Engineer: The target is the probable 3-phenylpropionate dioxygenase ferredoxin subunit.

Target sequence: MSETWTFVCADGELLPSEMKTVWDEVTATPIVVFNFDGHFYALEDRCSHEDYELSPGTFDGATGSIECVLHGARFDVRDGRALCAPAYGPVTKFPVKFQHGGVWTRDDRG

Starting nanobody, numbered sequentially along the chain: DVQLVESGGGLVQPGGSLRLSCAASESLLRLGIMAWYRQGPGEQRELVAVIFSRGVTFYADSVKGRFTISRDNAKNMVYLLMSNLRPEDTAVYYCNRGRKDPWGQGTQVTVSS

Predicted complex (target, then binder):
């Protein structure tokens, strides 16, 4: 199968403790990409508790957590695991690669 | 249960414009991402445009530069402004917020000379 990657940003454009939302056109999936202390991670931009966007929440660049604005559910940006109640389950993690002077991601499900 | 009601469709000539409306029964601030889809005769439903709660937008290639999605959180309304319409834009248009809600009745757009 052909694999299509979505461009996120140029090298150096997304700073530590910042995040950016992109849209995977192939799968119709919102993806949020985090720079956690120089390491890049991608999660589905949808809180598992309420299906609300994750990216409006607070990204704590010191601990690597993202908190959903609606109910305060927190998730680890590195793997999407739930860190506390009321989170229903984890948020899906997506791959990140560095190529052609930039950061790329995609919804690799299915 | 969230209800999403589409309106504003109609018959229009090629090159014309229409503005579709989607009325939400709950606050858009709590609903998050909103989208327009369409389904033409004998076709699968396809994504047309997406708008995030903070206003970031994405469009299908077939409508880029011609369609504009917007939201008015105060009125709980999502809009699709369609310009330079073509016969291939003929479809039933649906407002939806992803995987949670059932599809509404939609609004018919017919582009015919």
């Amino acid at each position: 199968m052909s694999e299509t990657w979505t461009f996120v940003c140029a090298d150096g454009e997304l700073l530590p403790s910042e995040m950016k939302t992109v849209w995977d056109e192939v799968t119709a999936t919102p993806i949020v990409v985090f720079n956690f202390d120089g390491h890049f991670y991608a999660l589905e931009d949808r809180c598992s508790h309420e299906d609300y966007e994750l990216s409006p929440g607070t990204f704590d660049g010191a601990t690597g957590s993202i908190e959903c604005v609606l109910h305060g559910a927190r998730f680890d940006v590195r793997d999407g695991r739930a860190l506390c109640a009321p989170a229903y389950g984890p948020v899906t993690k997506f791959p990140v690669k560095f190529q052609h002077g930039g950061v790329w991601t995609r919804d690799d499900r299915g | 249960d969230v209800q999403l009601v589409e309106s504003g469709g109609g018959l229009v000539q090629p090159g014309g414009s229409l503005r579709l409306s989607c009325a939400a029964s709950e606050s858009l601030l709590r609903l998050g991402i909103m989208a327009w889809y369409r389904q033409g005769p004998g076709e699968q439903r396809e994504l047309v445009a997406v708008i995030f709660s903070r206003g970031v937008t994405f469009y299908a290639d077939s409508v880029k530069g011609r369609f504009t999605i917007s939201r008015d959180n105060a009125k709980n309304m999502v809009y699709l402004l369609m310009s330079n319409l073509r016969p291939e834009d003929t479809a039933v248009y649906y407002c939806n917020r992803g995987r949670k809600d059932p599809w509404g009745q939609g609004t018919q757009v017919t582009v015919s000379s």

Analyst: Every structure and binding effect discussed here is computed, and none is measured.

Engineer: What does p.Tyr59Lys do in the nanobody's CDR2?

Analyst: It ranks worse than the starting design. Tyr59 only grazes the target's Glu25, and although lysine could in principle pair with that acid, the mutant has no reliable predicted binding mode. So faint a contact does not explain the loss.

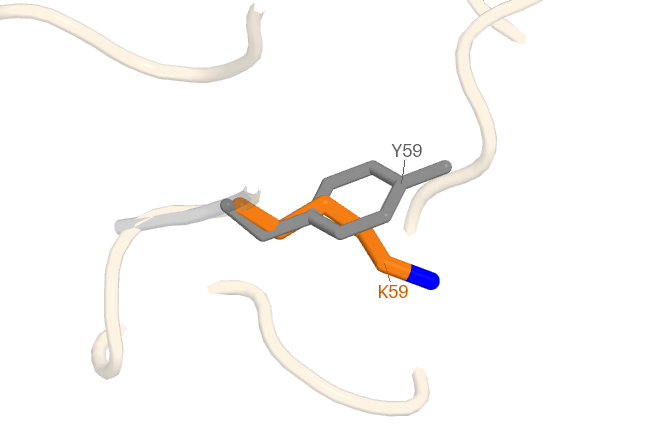
Close-up of p.Tyr59Lys overlaid on the earlier pose, with the old side chain gray and the new one orange; target residues, blue in these views, are too distant to appear. Dashes in these pictures mark polar contacts in a single prediction; the discussion ignores those that don't recur across predictions.

Engineer: And p.Leu31Glu, in CDR1?

Analyst: Predicted affinity falls. Leu31 just brushes the target's Tyr52, and with glutamate the nanobody cannot be placed with confidence. That target loop carries Glu50, Asp51 and Glu53, so another negative charge may be unwelcome.

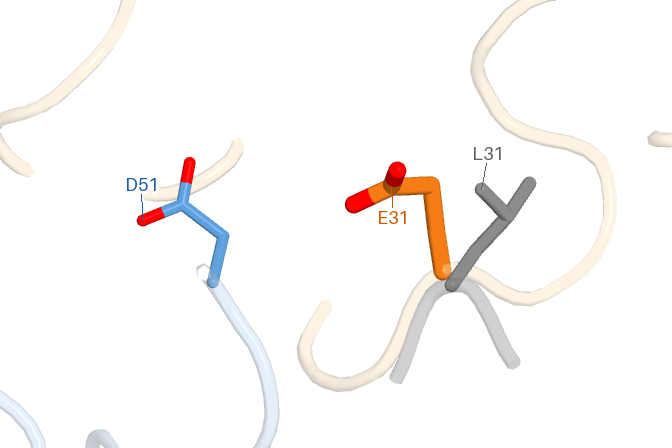
The p.Leu31Glu edit beside target Asp51.

Engineer: How does p.Val50Ile in CDR2 fare?

Analyst: The predicted effect is negative. Val50 rests against the target's Trp23, while the isoleucine mutant yields no dependable pose. Both side chains are hydrophobic and beta-branched, which points to the extra carbon as the likely problem.

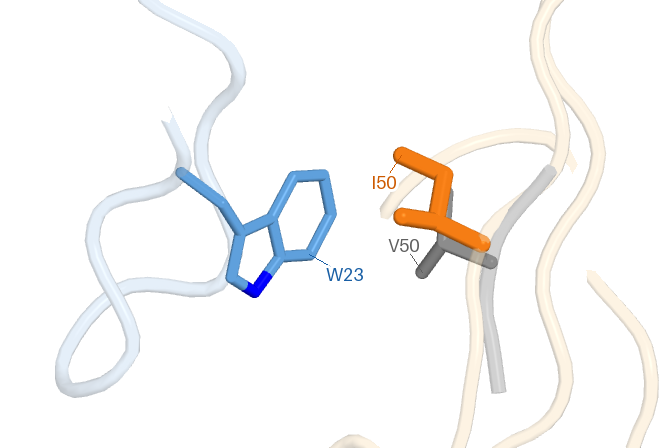
The p.Val50Ile edit with target Trp23.

Engineer: What about p.Phe58Asp, also in CDR2?

Analyst: That mutant ranks worse. Phe58 lies against the target's Val22 and Trp23, and with aspartate the placement becomes uncertain. A short, charged group is probably a poor cover for this nonpolar stretch of strand.

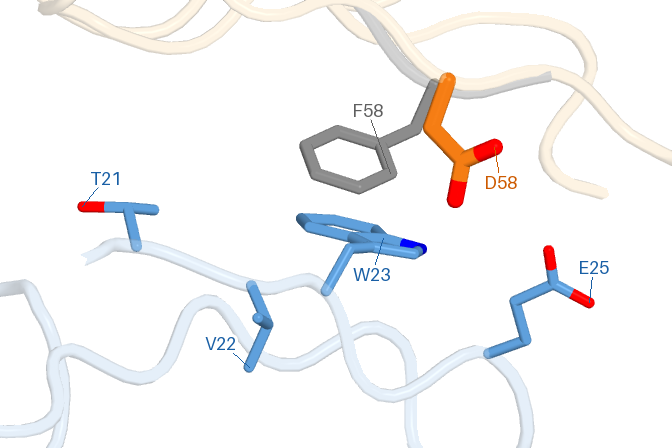
The p.Phe58Asp edit overlaid on the earlier pose, with target Thr21, Val22, Trp23 and Glu25.

Engineer: What happens with p.Phe52Asn in the same loop?

Analyst: Predicted affinity drops. The nanobody's Phe52 sits among the target's Thr21, Trp23, Pro30 and Glu53, linking strand and loop residues. Asparagine gives no credible complex, plausibly because a small amide cannot replace the ring's broad surface.

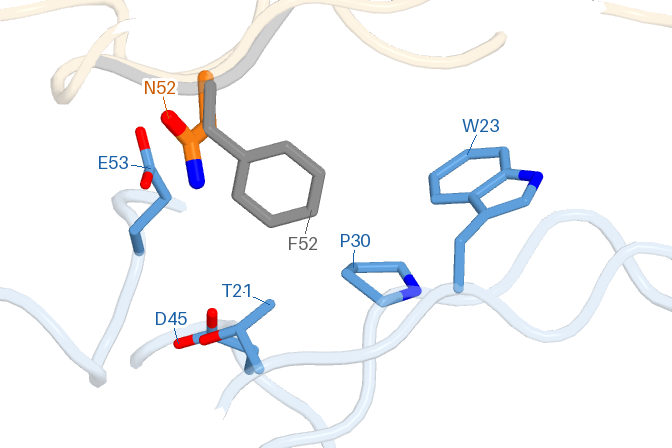
The p.Phe52Asn edit overlaid on the earlier pose, with target Thr21, Trp23, Pro30, Asp45 and Glu53.

Engineer: And p.Phe52Leu at that position?

Analyst: It also ranks worse, with no trustworthy pose. Leucine keeps the hydrophobic character, so that alone seems insufficient. The pocket around the target's Trp23 and Pro30 may need the size and flatness of a phenyl ring.

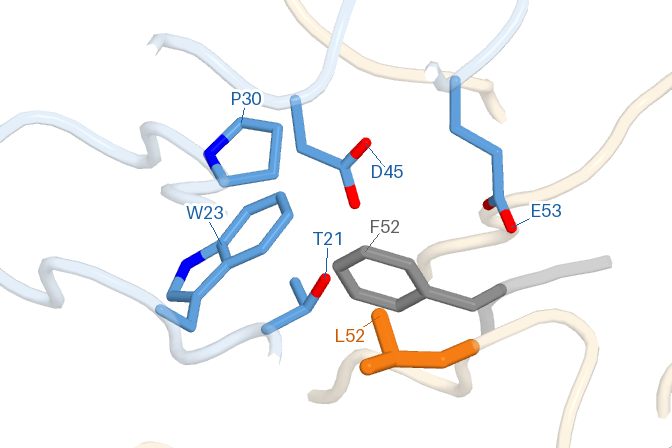
The p.Phe52Leu edit among target Thr21, Trp23, Pro30, Asp45 and Glu53.

Engineer: Where does p.Val50Leu land?

Analyst: Its predicted effect is negative. As with isoleucine, valine's contact with the target's Trp23 gives way to an unresolved binding mode. Both larger residues fare poorly despite their different branching, suggesting little spare room beside the indole.

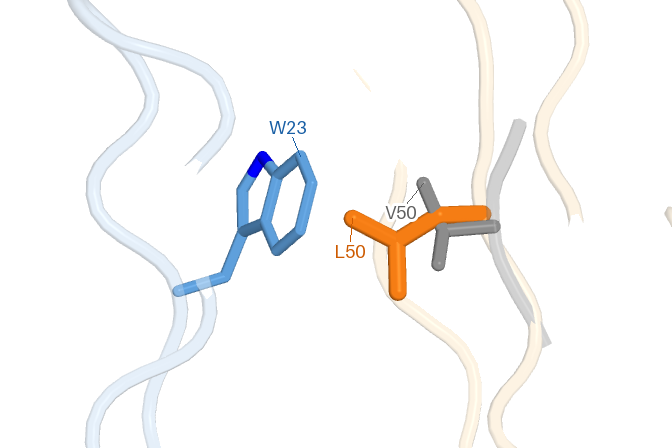
The p.Val50Leu edit with target Trp23.

Engineer: What does p.Ile33His do in CDR1?

Analyst: Predicted affinity falls. Ile33 touches the target's Pro30 and Glu53, and its backbone hydrogen-bonds to that glutamate. The histidine mutant finds no convincing pose, perhaps because a polar ring fits badly where an aliphatic group sits. The starting design remains the current lead.

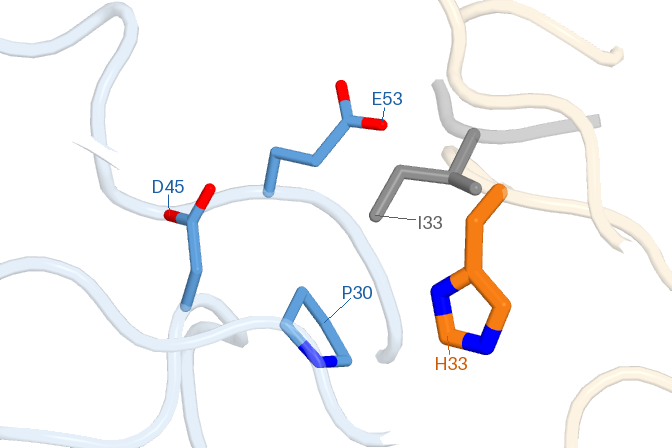
The p.Ile33His edit near target Pro30, Asp45 and Glu53.

Engineer: And p.Ile33Pro?

Analyst: It ranks far better and becomes the current lead. Proline has no backbone NH to donate, and the hydrogen bond from this position to the target's Glu53 disappears. Yet its ring keeps contact with the target's Pro30 and Glu53 and also reaches Trp23.

The pose shifts as well. The nanobody's Arg30 gains a salt bridge to target Glu50, while its Ala35 touches target Trp23 and its Tyr37 hydrogen-bonds to that tryptophan. Nanobody Leu29 loses its backbone hydrogen bond to target Tyr52, and Phe58 leaves target Trp23. Nanobody Asp61 also moves away from the like-charged target Glu25. A compact nonpolar ring that stiffens CDR1 may favor this seating, though the gain cannot be assigned to any one contact.

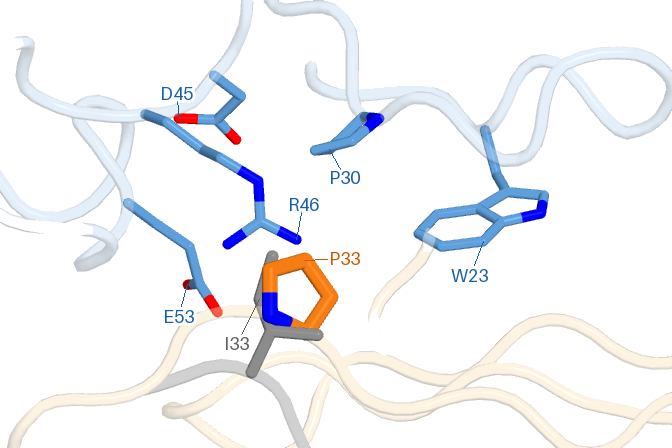
The p.Ile33Pro edit with target Trp23, Pro30, Asp45, Arg46 and Glu53.

Engineer: With Pro33 in place, what does p.Arg99Leu do in CDR3?

Analyst: Predicted affinity rises, and this mutant becomes the current lead, carrying both edits. Arg99 forms a salt bridge with the target's Asp51 but also presses against its positively charged Arg46. Leucine instead settles on the target's Ala28, a small nonpolar surface.

Elsewhere, nanobody Val56 meets target Thr21 and Phe58 returns to target Trp23. Nanobody Ala35 and Tyr37 lose their contacts with that tryptophan, and Tyr37 also loses a hydrogen bond to the backbone of target Glu25. Relief of repulsion may help, but nanobody Lys100 now approaches target Arg46, so better packing is at least as plausible.

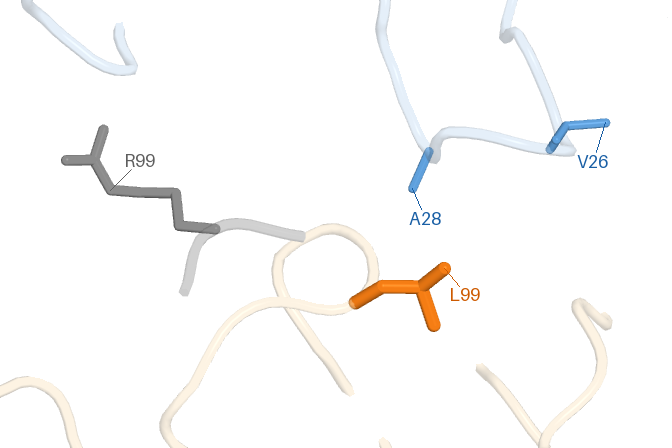
The p.Arg99Leu edit, with the old binder overlaid on the new pose, near target Val26 and Ala28.

Engineer: How does p.Phe58Leu compare with the current lead?

Analyst: It ranks far worse. Leucine still touches the target's Trp23 but no longer reaches Val22. Nanobody Phe52 also loses target Trp23, and Val56 loses target Thr21. Taken with the aspartate mutant, this suggests that the full ring at 58 helps seat the rest of CDR2.

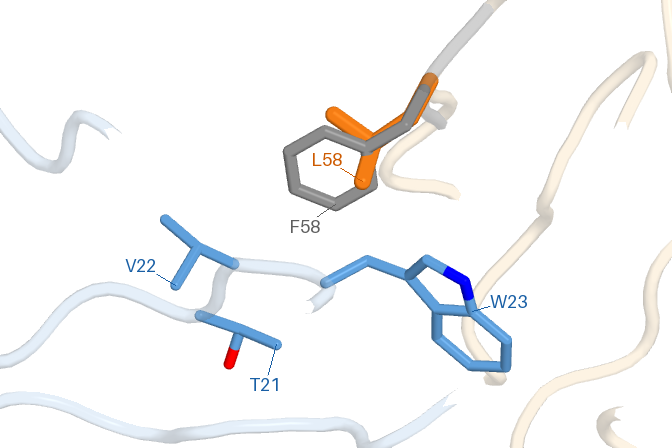
The p.Phe58Leu edit with target Thr21, Val22 and Trp23.

Engineer: What about p.Leu29Phe in CDR1?

Analyst: The predicted effect is negative. Leu29 only skims the target's Tyr52, and phenylalanine makes no consistent contact with the target. The salt bridge from nanobody Lys100 to target Asp51 is lost too, so the effect may be indirect, through the arrangement of the loops.

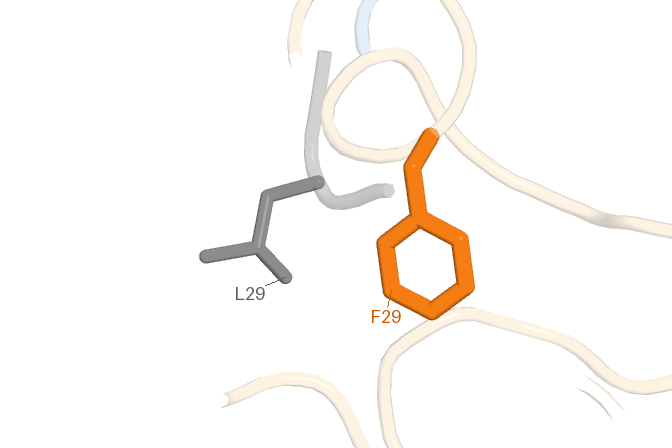
The p.Leu29Phe edit, with the old binder overlaid on the new pose and no target residue near enough to draw.

Engineer: And p.Phe52Tyr?

Analyst: Predicted affinity falls sharply. Tyrosine adds only a hydroxyl to the ring that sits among the target's Thr21, Trp23, Pro30 and Glu53, yet no reliable pose emerges. The pocket may lack room for that group, or a partner to offset the cost of burying it.

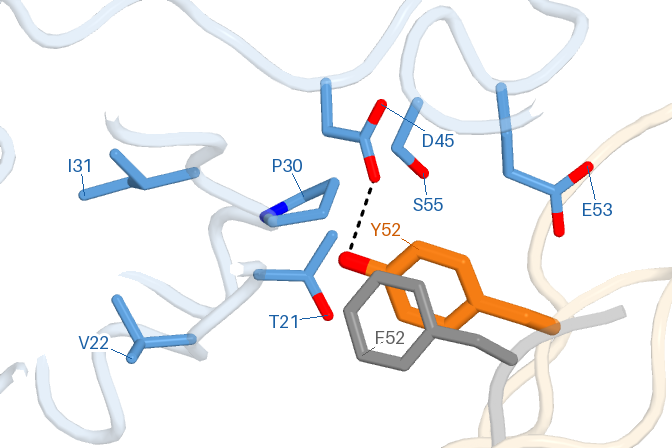
The p.Phe52Tyr edit with target residues including Thr21, Pro30, Asp45, Glu53 and Ser55.

Engineer: What does p.Leu99Ile do?

Analyst: The mutant ranks far worse. Leu99 rests on the target's Ala28, whereas its isomer leaves the binding mode in doubt. Size and hydrophobicity barely change, so branching next to the backbone may disturb the fit or the shape of CDR3.

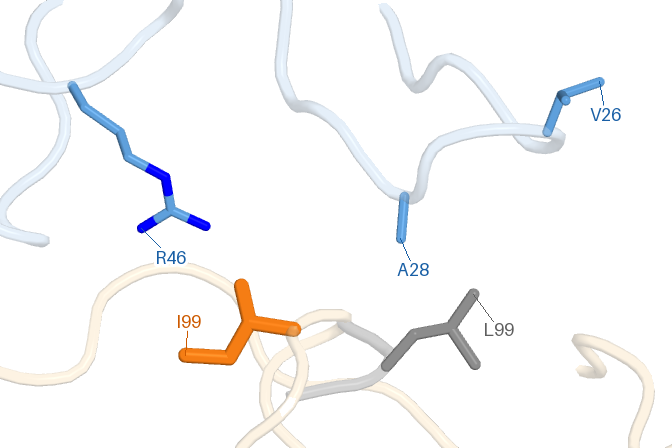
The p.Leu99Ile edit overlaid on the earlier pose, with target Val26, Ala28 and Arg46.

Engineer: How does p.Gly32Trp in CDR1 come out?

Analyst: The predicted effect is strongly negative. Gly32 lies just within reach of the target's Asp51 and Glu53, and tryptophan gives no dependable complex. The indole may crowd that loop, or CDR1 may need a backbone conformation that glycine adopts most easily.

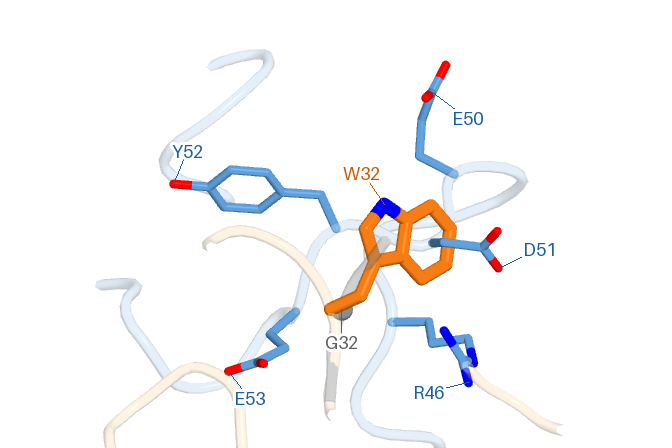
The p.Gly32Trp edit overlaid on the earlier pose, with target Arg46, Glu50, Asp51, Tyr52 and Glu53.

Engineer: And p.Arg54Tyr in CDR2?

Analyst: It ranks far worse. Arg54 leans on the target's Pro56. Tyrosine keeps that contact, touches target Glu53 and hydrogen-bonds to target Ser55. However, nanobody Val56 loses target Thr21, and Lys100 loses its salt bridge to target Asp51. Those losses, perhaps with the removal of a positive charge near an acidic surface, seem to outweigh the local gains.

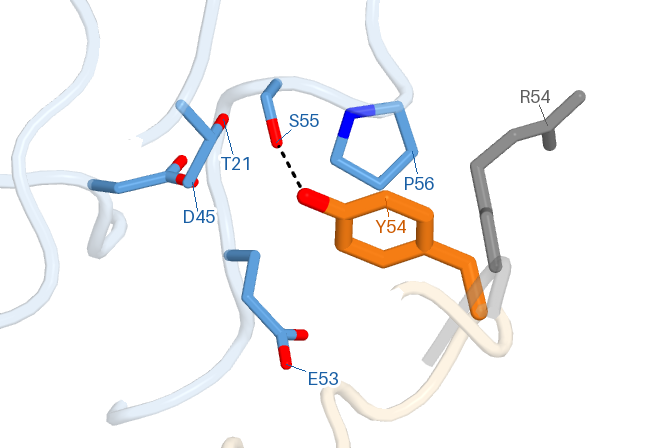
The p.Arg54Tyr edit with target Thr21, Asp45, Glu53, Ser55 and Pro56.

Engineer: What does p.Phe52Leu do now that Pro33 and Leu99 are present?

Analyst: Predicted affinity drops steeply, and again the nanobody cannot be placed reliably. Phe52 meets the same target residues as in the starting design, Thr21, Trp23, Pro30 and Glu53, so the preference for its ring appears to survive the change of pose.

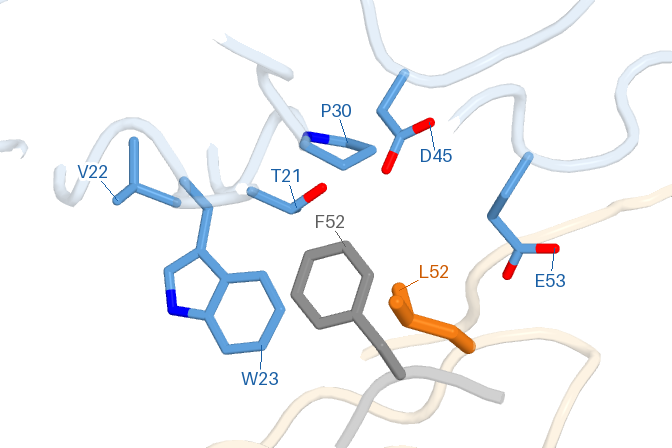
The p.Phe52Leu edit among target Thr21, Val22, Trp23, Pro30, Asp45 and Glu53.

Engineer: What about p.Gly32Pro?

Analyst: This mutant ranks far worse. Proline turns glycine's marginal touch on the target's Asp51 into real contact, but nanobody Lys100 loses its salt bridge to that aspartate, even as it escapes target Arg46. Rigidity that seems to suit position 33 may distort the loop one residue earlier.

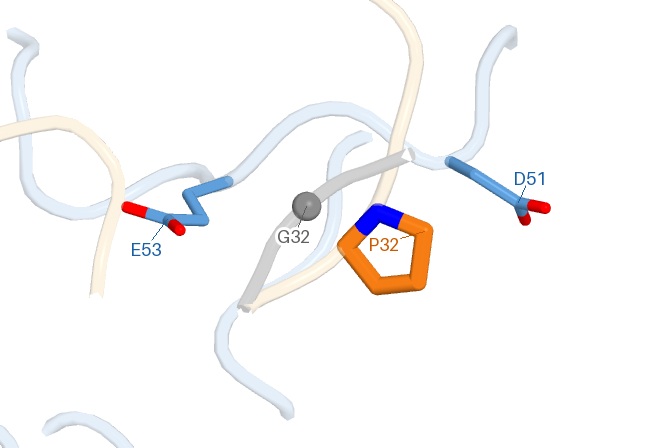
The p.Gly32Pro edit with target Asp51 and Glu53.

Engineer: And p.Gly32Tyr?

Analyst: Its predicted effect is strongly negative. Unlike glycine, tyrosine lies firmly against the target's Asp51 and Tyr52. Nanobody Leu31 also gains contact with target Tyr52 and a backbone-to-backbone hydrogen bond with target Glu53. But nanobody Arg97 loses its salt bridge to target Asp51, and Val56 loses target Thr21. With tryptophan and proline, this suggests that a side chain here disrupts more than it adds.

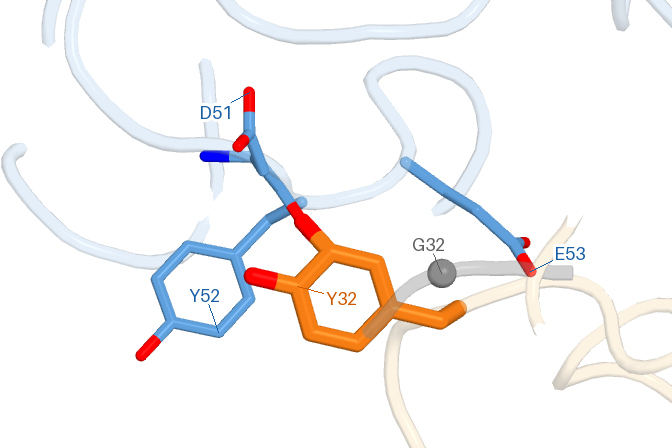
The p.Gly32Tyr edit with target Asp51, Tyr52 and Glu53.

Engineer: Which design is best overall?

Analyst: The one carrying p.Ile33Pro/p.Arg99Leu. It ranks far better than the starting design, and its interface is predicted with confidence.

Final sequence: DVQLVESGGGLVQPGGSLRLSCAASESLLRLGPMAWYRQGPGEQRELVAVIFSRGVTFYADSVKGRFTISRDNAKNMVYLLMSNLRPEDTAVYYCNRGLKDPWGQGTQVTVSS

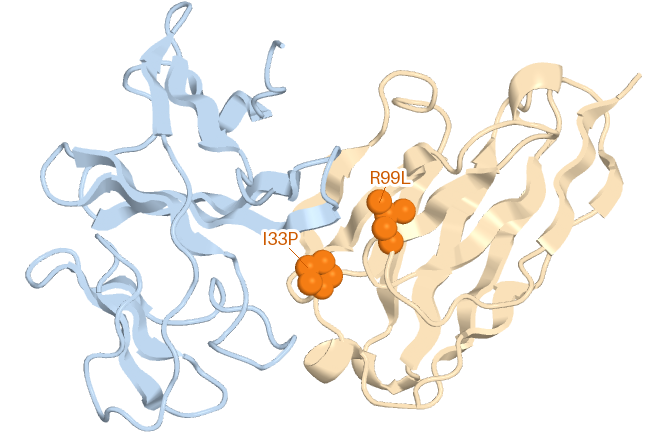
The whole final complex, with the target pale blue, the nanobody pale orange and the side chains that differ from the start as orange spheres.

Engineer: What does this target want from a binder?

Analyst: The predictions favor a closely fitted nonpolar surface around the target's Trp23 and Pro30. On the nanobody, that means compact proline at 33, small valine at 50, and phenylalanine at both 52 and 58. Val56 extends the patch to target Thr21, and leucine at 99 covers target Ala28.

Polar contacts in the favored model address the target's acidic loop. Nanobody Ser53 hydrogen-bonds to target Glu53, and Arg97 and Lys100 pair with target Asp51, although none of those nanobody positions is tested directly. The predictions also favor keeping the nanobody's glycine at 32, arginine at 54, leucines at 29 and 31, and tyrosine at 59.

They argue against extra bulk at 50, smaller or more polar replacements for the phenylalanines, histidine at 33, beta-branching at 99 and an acid at 31. Even conservative swaps can be costly here, and new local contacts tend not to pay when the packing on target Thr21 or a salt bridge to target Asp51 is lost.